Mutating a nanobody against tetratricopeptide repeat protein 38

The target is tetratricopeptide repeat protein 38 from Rhabditina, possibly a single domain of it.

Target sequence: MAAWCGENLRDLEGWRASGLALSTASNECAKLFDGALRQLVSWSDCDALGGFHKTLEDLRAADTQAVLPRAFRLGLEALGTNTCTRVNNTLRNNLEQLQKDAKEYGNEREQKHAKAALLYADGHIRAATDIWEEILAEYPTDLMAIKFAHEAYFFMGDMKGKRDSVQAVLPKHKGTEPCYSYLYGMQAFGLEECEQYDEAEKAAVKCV

Starting nanobody, numbered sequentially along the chain: EVQLVESGGGLVQAGGSLRLSCVASGINLGIFPTAWYRQPPGNERDWVATIGYGGTKYADSVKGRFTVSRDNAKNTLYLQMNSLEPEDTATYYCWDWLFDIWGQGTLVTVSS

In silico complex, binder last:
Amino acid sequence: MAAWCGENLRDLEGWRASGLALSTASNECAKLFDGALRQLVSWSDCDALGGFHKTLEDLRAADTQAVLPRAFRLGLEALGTNTCTRVNNTLRNNLEQLQKDAKEYGNEREQKHAKAALLYADGHIRAATDIWEEILAEYPTDLMAIKFAHEAYFFMGDMKGKRDSVQAVLPKHKGTEPCYSYLYGMQAFGLEECEQYDEAEKAAVKCV
Amino acid sequence: EVQLVESGGGLVQAGGSLRLSCVASGINLGIFPTAWYRQPPGNERDWVATIGYGGTKYADSVKGRFTVSRDNAKNTLYLQMNSLEPEDTATYYCWDWLFDIWGQGTLVTVSS
């Protein structure tokens, strides 16, 4: 029930006005990335965008070189699977290329996202969460950083980190941001699930 | 290699029960929504149940009879099916939303 998934998607100016400028020149890429984030955070498909996977396909086609959408896709692979850069050459090569491209034409926030994705895929999960928290200290409404840190704390079984990360950024929201109401769900869910996630920390270590 | 493997299907008389399992490898079922679908003979796949962040959701046709659950330590999704009816006859599939990955399916046949 993601009523907000397809409505008022942020274009380049919307991202810039939120303090979250993107380095892409494509308004279509900017809007599709906003739509992809909303679908991920709400865990639901948006019919107007053709669903999450169609949105990801269209996003790639809109700008194949955009830094943040690439960090998003590669980060999701690292977060959602038990693979890592030592056994997955394609993932490693893509993340290394992303670092180079982010340095060349990404902004500071995008460079940090690229680095966090690589650190996570390398098995340095705490270091990745440190980077996402650095992003959130300056850009507290960065929904990608909020979501990725939240999932990483889940993997580590870090109940305190999972709750505290969302609680720290909530007061810095105006209440009109995309998926704002969903952040309360993440907080409540994190409290309930933290007692059960010793397994997530063990799964992350299997890559070593 | 990412795989979802269903098991537990079989022949059961109406009113009976079955428990289906879906074991995941290569992905972590506990993080993102996972679901059961079913495909009755000669028909399209129908959504059955989802487990995710806010708990569980069920199709109206199975509510009160089916229970979806997840064991994160075993990376396994379950579907407990009670009070089975002939209309529940189908191949049952598990599905991962994040990667759009399906299992091979397990056949459930409910005889009257």

Every structure and binding outcome described here is a computer prediction, not a measurement.

Round 1 applies G52A/F99Y to the starting nanobody, the initial parent sequence. Gly52 in CDR2 grazes the target's Trp43, while Phe99 in CDR3 rests against its Glu77, Gly80 and Thr81. Computed binding goes down, and the parent stays. The variant cannot be placed reliably on the target, so its contacts offer no explanation.

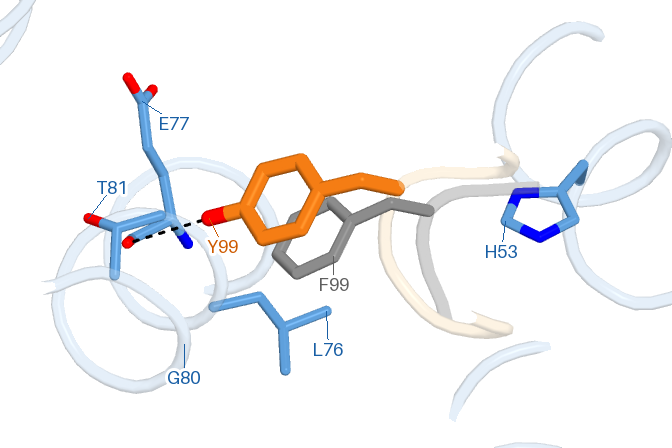
F99Y near target His53, Glu77, Gly80 and Thr81, with the old side chain in gray, the new one in orange and target residues in blue. These views use one predicted model apiece and draw its polar contacts as dashes; the text goes by what most predictions agree on, which may be fewer bonds.

Round 2 tries F32H/Y53Q. Phe32 in CDR1 touches the target's Leu40 and Trp43, and Tyr53 in CDR2 meets its Trp43, His150, Met186 and Phe189. The modelled interaction gets stronger, and this variant becomes the parent sequence. Both new residues touch Trp43, and Gln53 also hydrogen bonds to it. A flexible amide may suit this spot better than a bulky ring, though either mutation could be responsible.

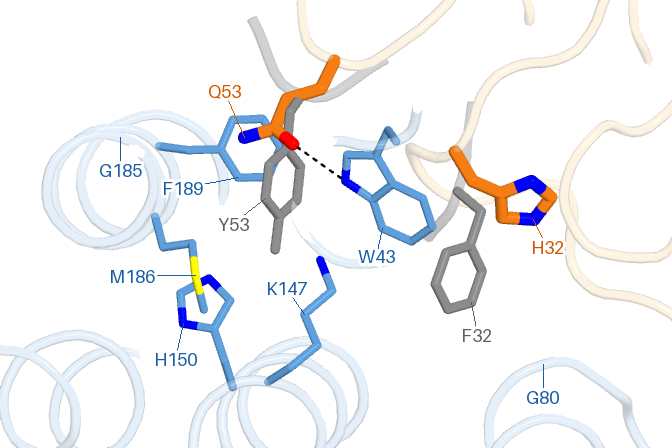
Y53Q and F32H with target Trp43, His150, Met186 and Phe189.

Round 3 brings N28I/G52R. Asn28 in CDR1 makes a backbone hydrogen bond with target Gly80, and Gly52 has no lasting contact. Computed binding goes up, so both mutations are carried forward. Ile28 keeps the backbone bond and adds side-chain contact with the target's Gly80, Thr81 and Phe155. Arg52 lies against Trp43, which the binder's Gln53 lets go. The added packing at either position could account for the gain.

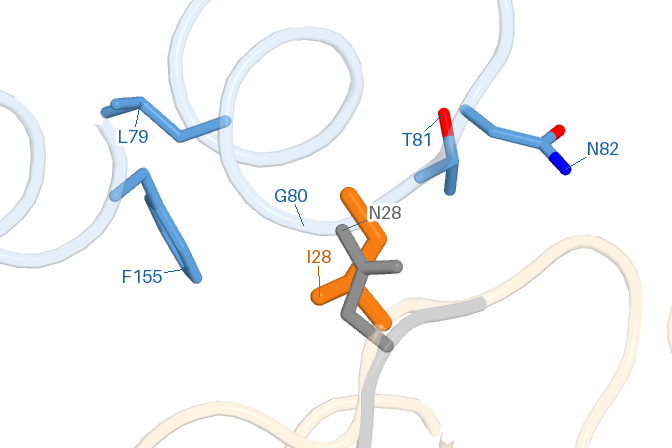
N28I beside target Gly80, Thr81, Asn82 and Phe155.

Round 4 tests G26R/H32F, both in CDR1. Gly26 bonds backbone to backbone with target Asn82, and His32 touches target Trp43. The pair is expected to help and joins the parent sequence. Arg26 keeps the same bond. The restored Phe32 sits differently than at the start, against the target's Leu79, Gly80, Glu151 and Phe155. The binder's Gln53 now reaches Phe154 and hydrogen bonds to Glu151. The gain may come from this resettling of the loops more than from any one side chain.

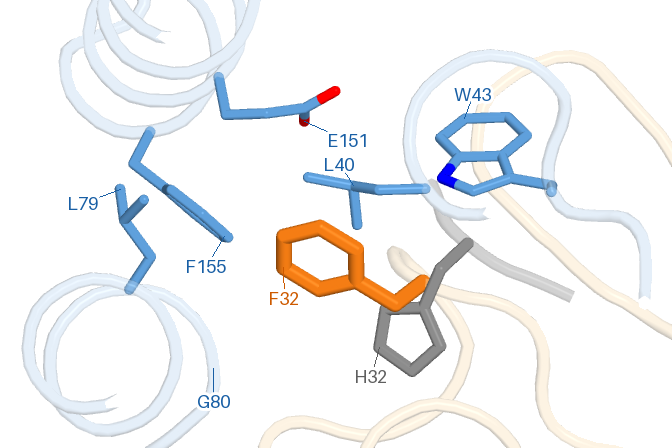
H32F among target Trp43, Leu79, Gly80, Glu151 and Phe155.

Round 5 introduces I31F/F99Y. Ile31 in CDR1 leans on the target's Phe154 and Phe155, and Phe99 covers its Glu77, Gly80 and Thr81. Computed binding goes down sharply, and the variant is dropped. Phe31 extends to Gly80 and Glu151, but Tyr99 retains only Thr81. The added hydroxyl may be hard to accommodate where the plain ring lay close to the target backbone.

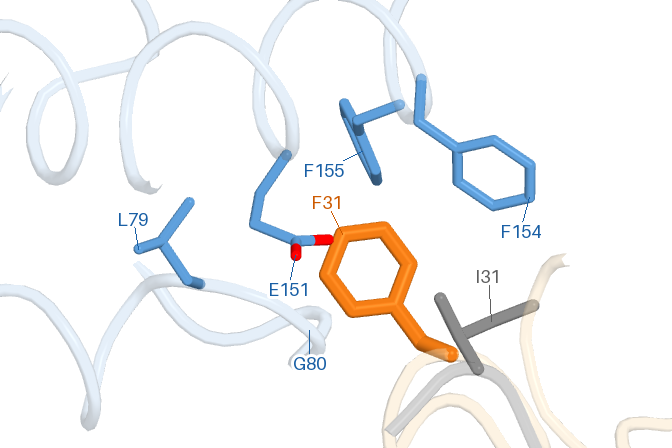
I31F with target Gly80, Glu151, Phe154 and Phe155.

In round 6, I28N/Q53Y restores two starting residues. Ile28 contacts the target's Gly80, Thr81 and Phe155. In this parent, Gln53 touches target Trp43, Phe154 and Phe189 and hydrogen bonds to Glu151 and Lys162. The modelled interaction gets much weaker, so the parent holds. Asn28 loses Phe155, as does the binder's Phe32. Tyr53 packs broadly and still bonds to Glu151, but not to Lys162. Lost nonpolar contact and the missing hydrogen bond may both matter.

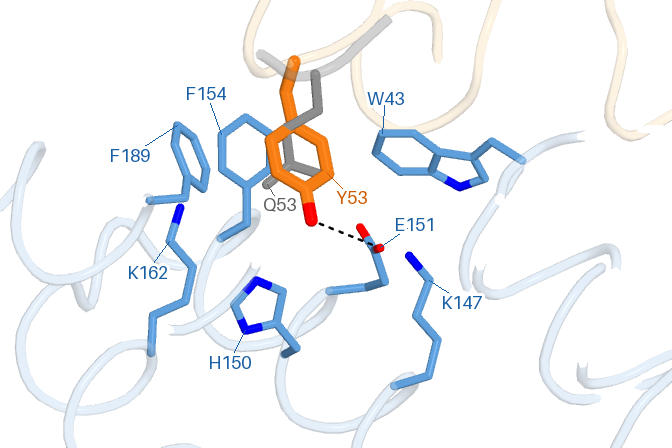
Q53Y with target Trp43, His150, Glu151, Phe154, Lys162 and Phe189.

Round 7 makes F32L/F99M. Phe32 lies against target Leu79, Gly80, Glu151 and Phe155, and Phe99 against Glu77, Gly80 and Thr81. The change is expected to hurt badly and is discarded. No dependable binding geometry emerges. Both replacements are hydrophobic, which suggests that this property alone is not enough for at least one of the sites.

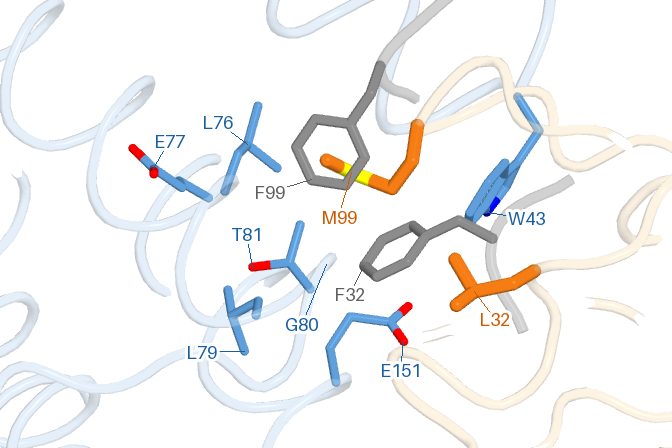
F99M and F32L near target Glu77, Leu79, Gly80, Thr81 and Glu151.

Round 8 pairs I31F/G55N. Ile31 touches the target's Phe154 and Phe155, while Gly55 in CDR2 has no regular partner. Computed binding is essentially unchanged, and the parent stays. Phe31 adds target Glu151 and Asn55 stays clear of the interface, while the binder's Phe32 loses Phe155 and its Gln53 loses Lys162 and Phe189. Gains and losses may cancel. Since Phe31 is tolerated here, F99Y becomes the likelier cause of the drop in round 5.

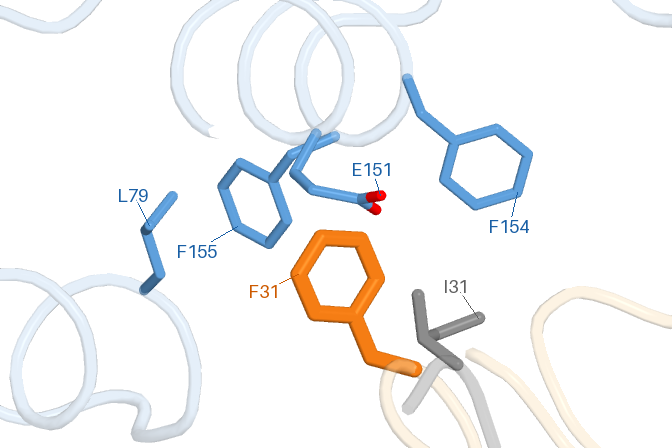
I31F beside target Leu79, Glu151, Phe154 and Phe155.

Round 9 examines P33M/Q53F. Pro33 in CDR1 sits against target Trp43, and Gln53 hydrogen bonds to target Glu151 and Lys162. The modelled interaction gets far weaker, and neither mutation is kept. Met33 only skims Trp43. Phe53 contacts the surrounding aromatic residues, but its ring cannot make the amide's hydrogen bonds. Removing the rigid proline may also loosen CDR1, where Phe32 slips off the target's Gly80 and Phe155.

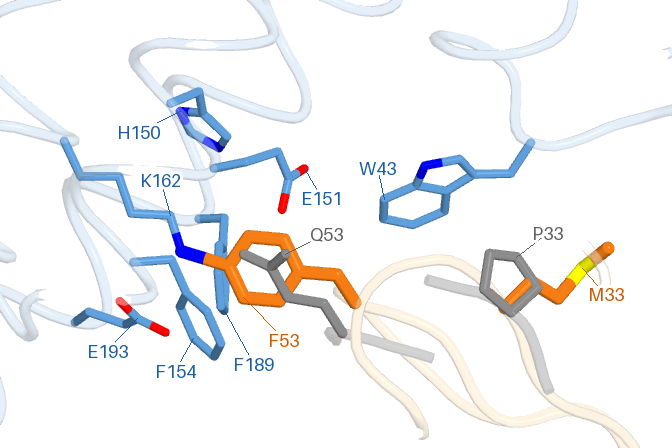
Q53F and P33M with target Trp43, Glu151, Phe154, Lys162 and Phe189.

Round 10 changes CDR3 with F99L/D100N. Phe99 spans the target's Glu77, Gly80 and Thr81, and Asp100 touches its His53. Computed binding goes down steeply, leaving the parent in place. Asn100 still meets His53, whereas Leu99 makes only glancing contacts. A branched side chain probably covers this stretch less well than a flat ring, though the lost charge at position 100 could contribute.

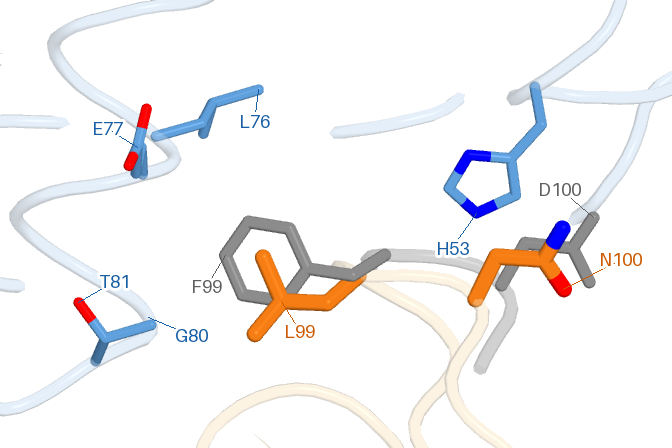
F99L and D100N with target His53, Glu77, Gly80 and Thr81.

Round 11 puts F99Y/D100Y at the same positions, replacing the ring beside target Gly80 and the carboxylate beside target His53. This is expected to hurt considerably, and the parent is retained. The prediction settles on no trustworthy arrangement, so the cause is unclear, although every variant with Tyr99 has lost ground.

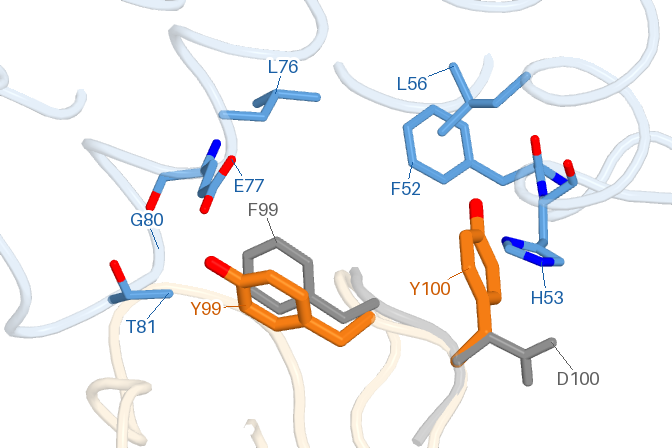
F99Y and D100Y, with the variant laid onto the parent's pose, near target Phe52, His53, Glu77, Gly80 and Thr81.

Round 12 uses F32L/F99L, exchanging the two rings that contact target Gly80, with Phe32 also reaching Phe155 and Phe99 reaching Thr81. The modelled interaction gets much weaker, and the variant is set aside. Its position on the target is uncertain. The result echoes rounds 7 and 10 without separating the two mutations.

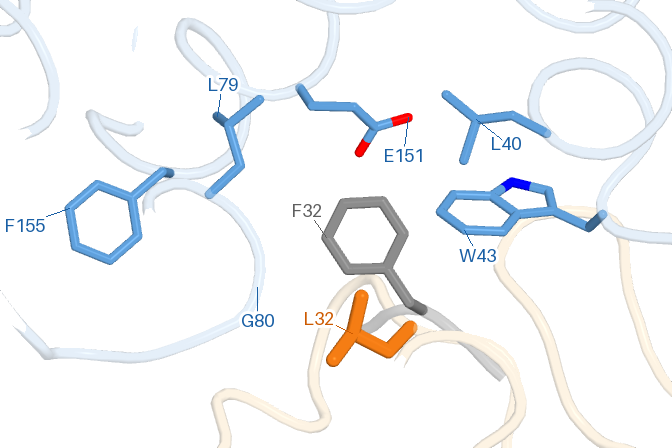
F32L near target Leu79, Gly80, Glu151 and Phe155.

Round 13 combines I28D/D100N. Ile28 lies along the target's Gly80, Thr81 and Phe155, and Asp100 meets its His53. Computed binding goes down by a wide margin, so the parent continues. Asp28 keeps the backbone bond to Gly80 but none of the packing, while Asn100 keeps His53 and adds a backbone hydrogen bond to it. A carboxylate is probably a poor match for the largely nonpolar surface that isoleucine covered.

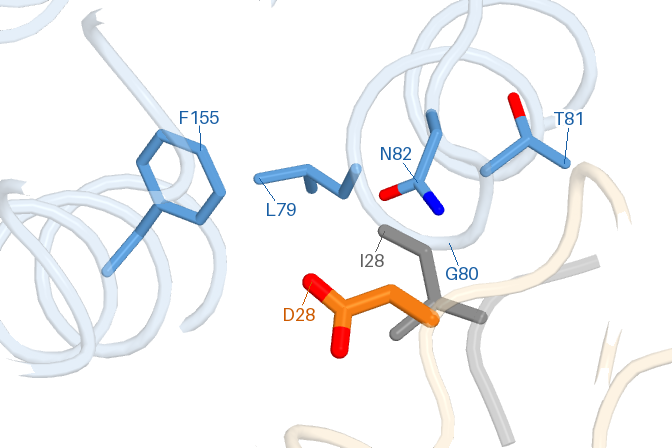
I28D with target Gly80, Thr81, Asn82 and Phe155.

Round 14 substitutes R26S/I28S. Arg26 holds target Asn82 through its backbone, and Ile28 both bonds to Gly80 and reaches Thr81 and Phe155. The pair is expected to hurt severely and is not kept. Ser26 preserves its bond, but Ser28 merely brushes the target and loses the bond to Gly80. Serine is likely too small and polar to hold this part of the loop in place.

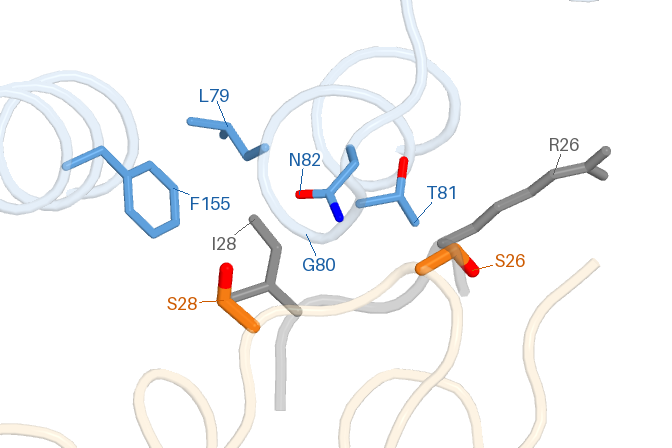
I28S and R26S beside target Gly80, Thr81, Asn82 and Phe155.

Round 15 tries I27V/P33V in CDR1. Ile27 lightly touches the target's Gly80 and Thr81, and Pro33 rests on its Trp43. The modelled interaction gets substantially weaker, and the parent stands. Both valines keep those contacts, while the binder's Phe32 gains Leu40 and loses Phe155. The contacts do little to explain so large a drop, and a change in loop shape is one possibility.

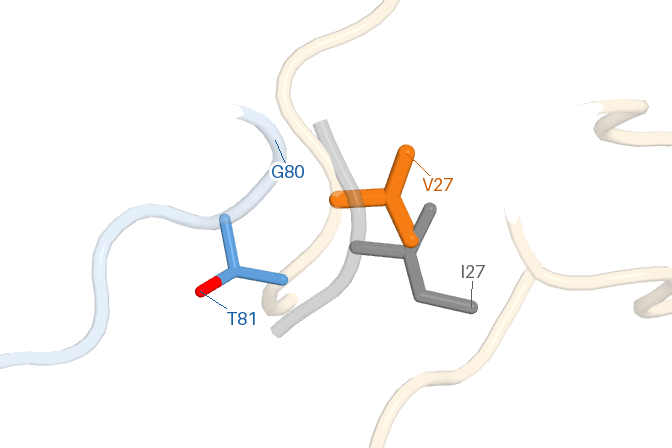
I27V next to target Gly80 and Thr81.

Round 16 alters CDR2 with R52Y/Q53L. Arg52 lies against target Trp43, and Gln53 bonds to target Glu151 and Lys162 amid several aromatic rings. Computed binding goes down heavily, and the variant is dropped. Tyr52 keeps Trp43 and hydrogen bonds to the target's Lys147 and Glu151, but Leu53 touches only Phe154. The binder's Phe99 also loses Glu77 and Gly80. New bonds at position 52 apparently cannot make up for what is lost around it.

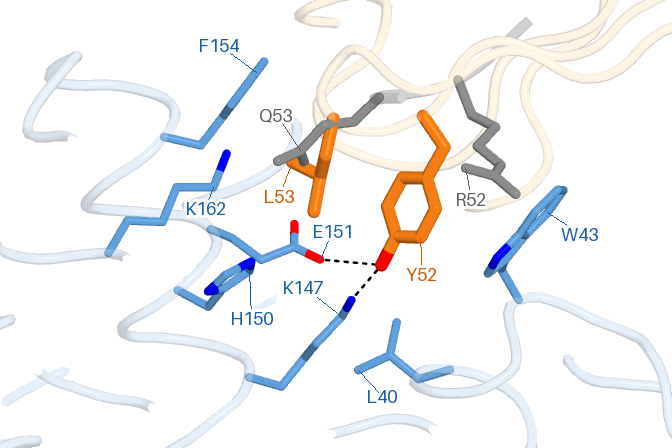
Q53L and R52Y with target Trp43, Lys147, Glu151, Phe154 and Lys162.

Round 17 tests F32A/R52Y. Phe32 contacts the target's Leu79, Gly80, Glu151 and Phe155, and Arg52 its Trp43. The modelled interaction stays about as strong, and the parent is unchanged. Ala32 and Tyr52 both touch Trp43, while the binder's Arg26 gains Thr81 and a salt bridge to Glu77, which may offset the missing ring. Phe32 thus seems dispensable in this setting. That points toward position 99 in rounds 7 and 12, and the tolerance of Tyr52 points toward Q53L in round 16.

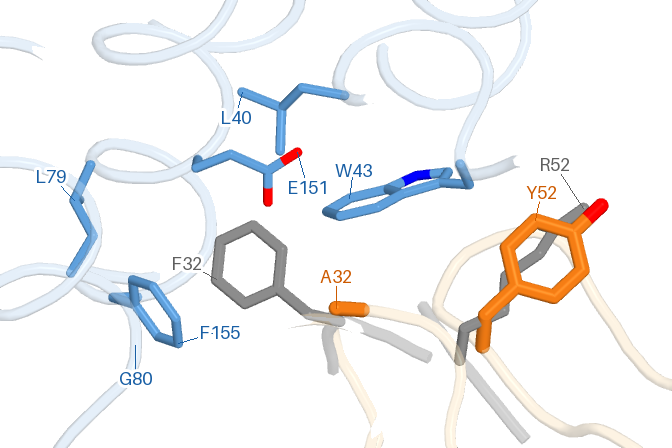
F32A and R52Y with target Trp43, Leu79, Gly80, Glu151 and Phe155.

Round 18 applies I31L/L98V. Ile31 touches the target's Phe154 and Phe155, and Leu98 in CDR3 touches its Leu76. The change is expected to hurt, so the parent remains. Leu31 keeps only Phe154, and the shorter Val98 loses Leu76, leaving faint contacts with target Leu40, Phe52 and His53. Both residues are still hydrophobic, so shape and reach probably explain the difference.

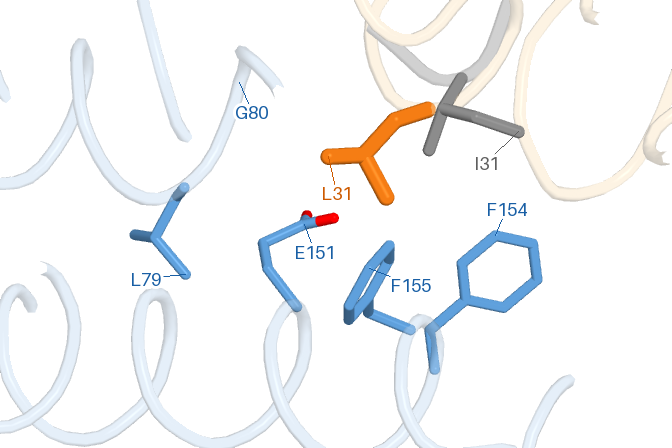
I31L near target Glu151, Phe154 and Phe155.

The best design overall is the parent sequence from round 4. It differs from the start by G26R/N28I/G52R/Y53Q, and its computed binding is far stronger, with a confidently predicted interface.

Final sequence: EVQLVESGGGLVQAGGSLRLSCVASRIILGIFPTAWYRQPPGNERDWVATIRQGGTKYADSVKGRFTVSRDNAKNTLYLQMNSLEPEDTATYYCWDWLFDIWGQGTLVTVSS

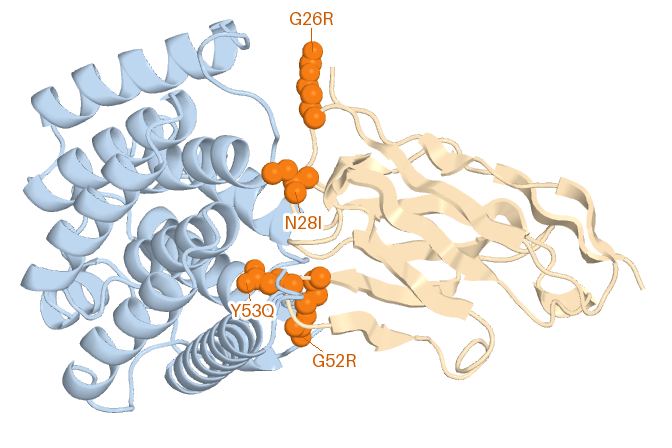
The whole final complex, with the target in pale blue, the binder in pale orange and side chains that differ from the start as orange spheres.

Because mutations always come in pairs, the preferences of single positions are inferences. In CDR1, the predictions favor backbone hydrogen bonds from binder positions 26 and 28 to target Asn82 and Gly80, with a hydrophobic Ile28 reaching Thr81 and Phe155. Position 31 suits isoleucine, or phenylalanine, against target Phe154 and Phe155. Pro33 is best left beside target Trp43, while position 32 tolerates more variation.

In CDR2, they favor arginine, or possibly tyrosine, at position 52 against target Trp43. Position 53 suits glutamine, whose amide bonds to target Glu151 and Lys162. In CDR3, they favor Phe99 over target Glu77, Gly80 and Thr81, flanked by Leu98 on Leu76 and Asp100 on His53. The binder's Trp97, never mutated, contacts the target's Gln39, Leu40, Trp43 and Phe52 and hydrogen bonds to Asp45.

The predictions disfavor small polar or charged residues at position 28, aromatic or purely hydrophobic ones at 53, and replacing Phe99, even with the closely related tyrosine.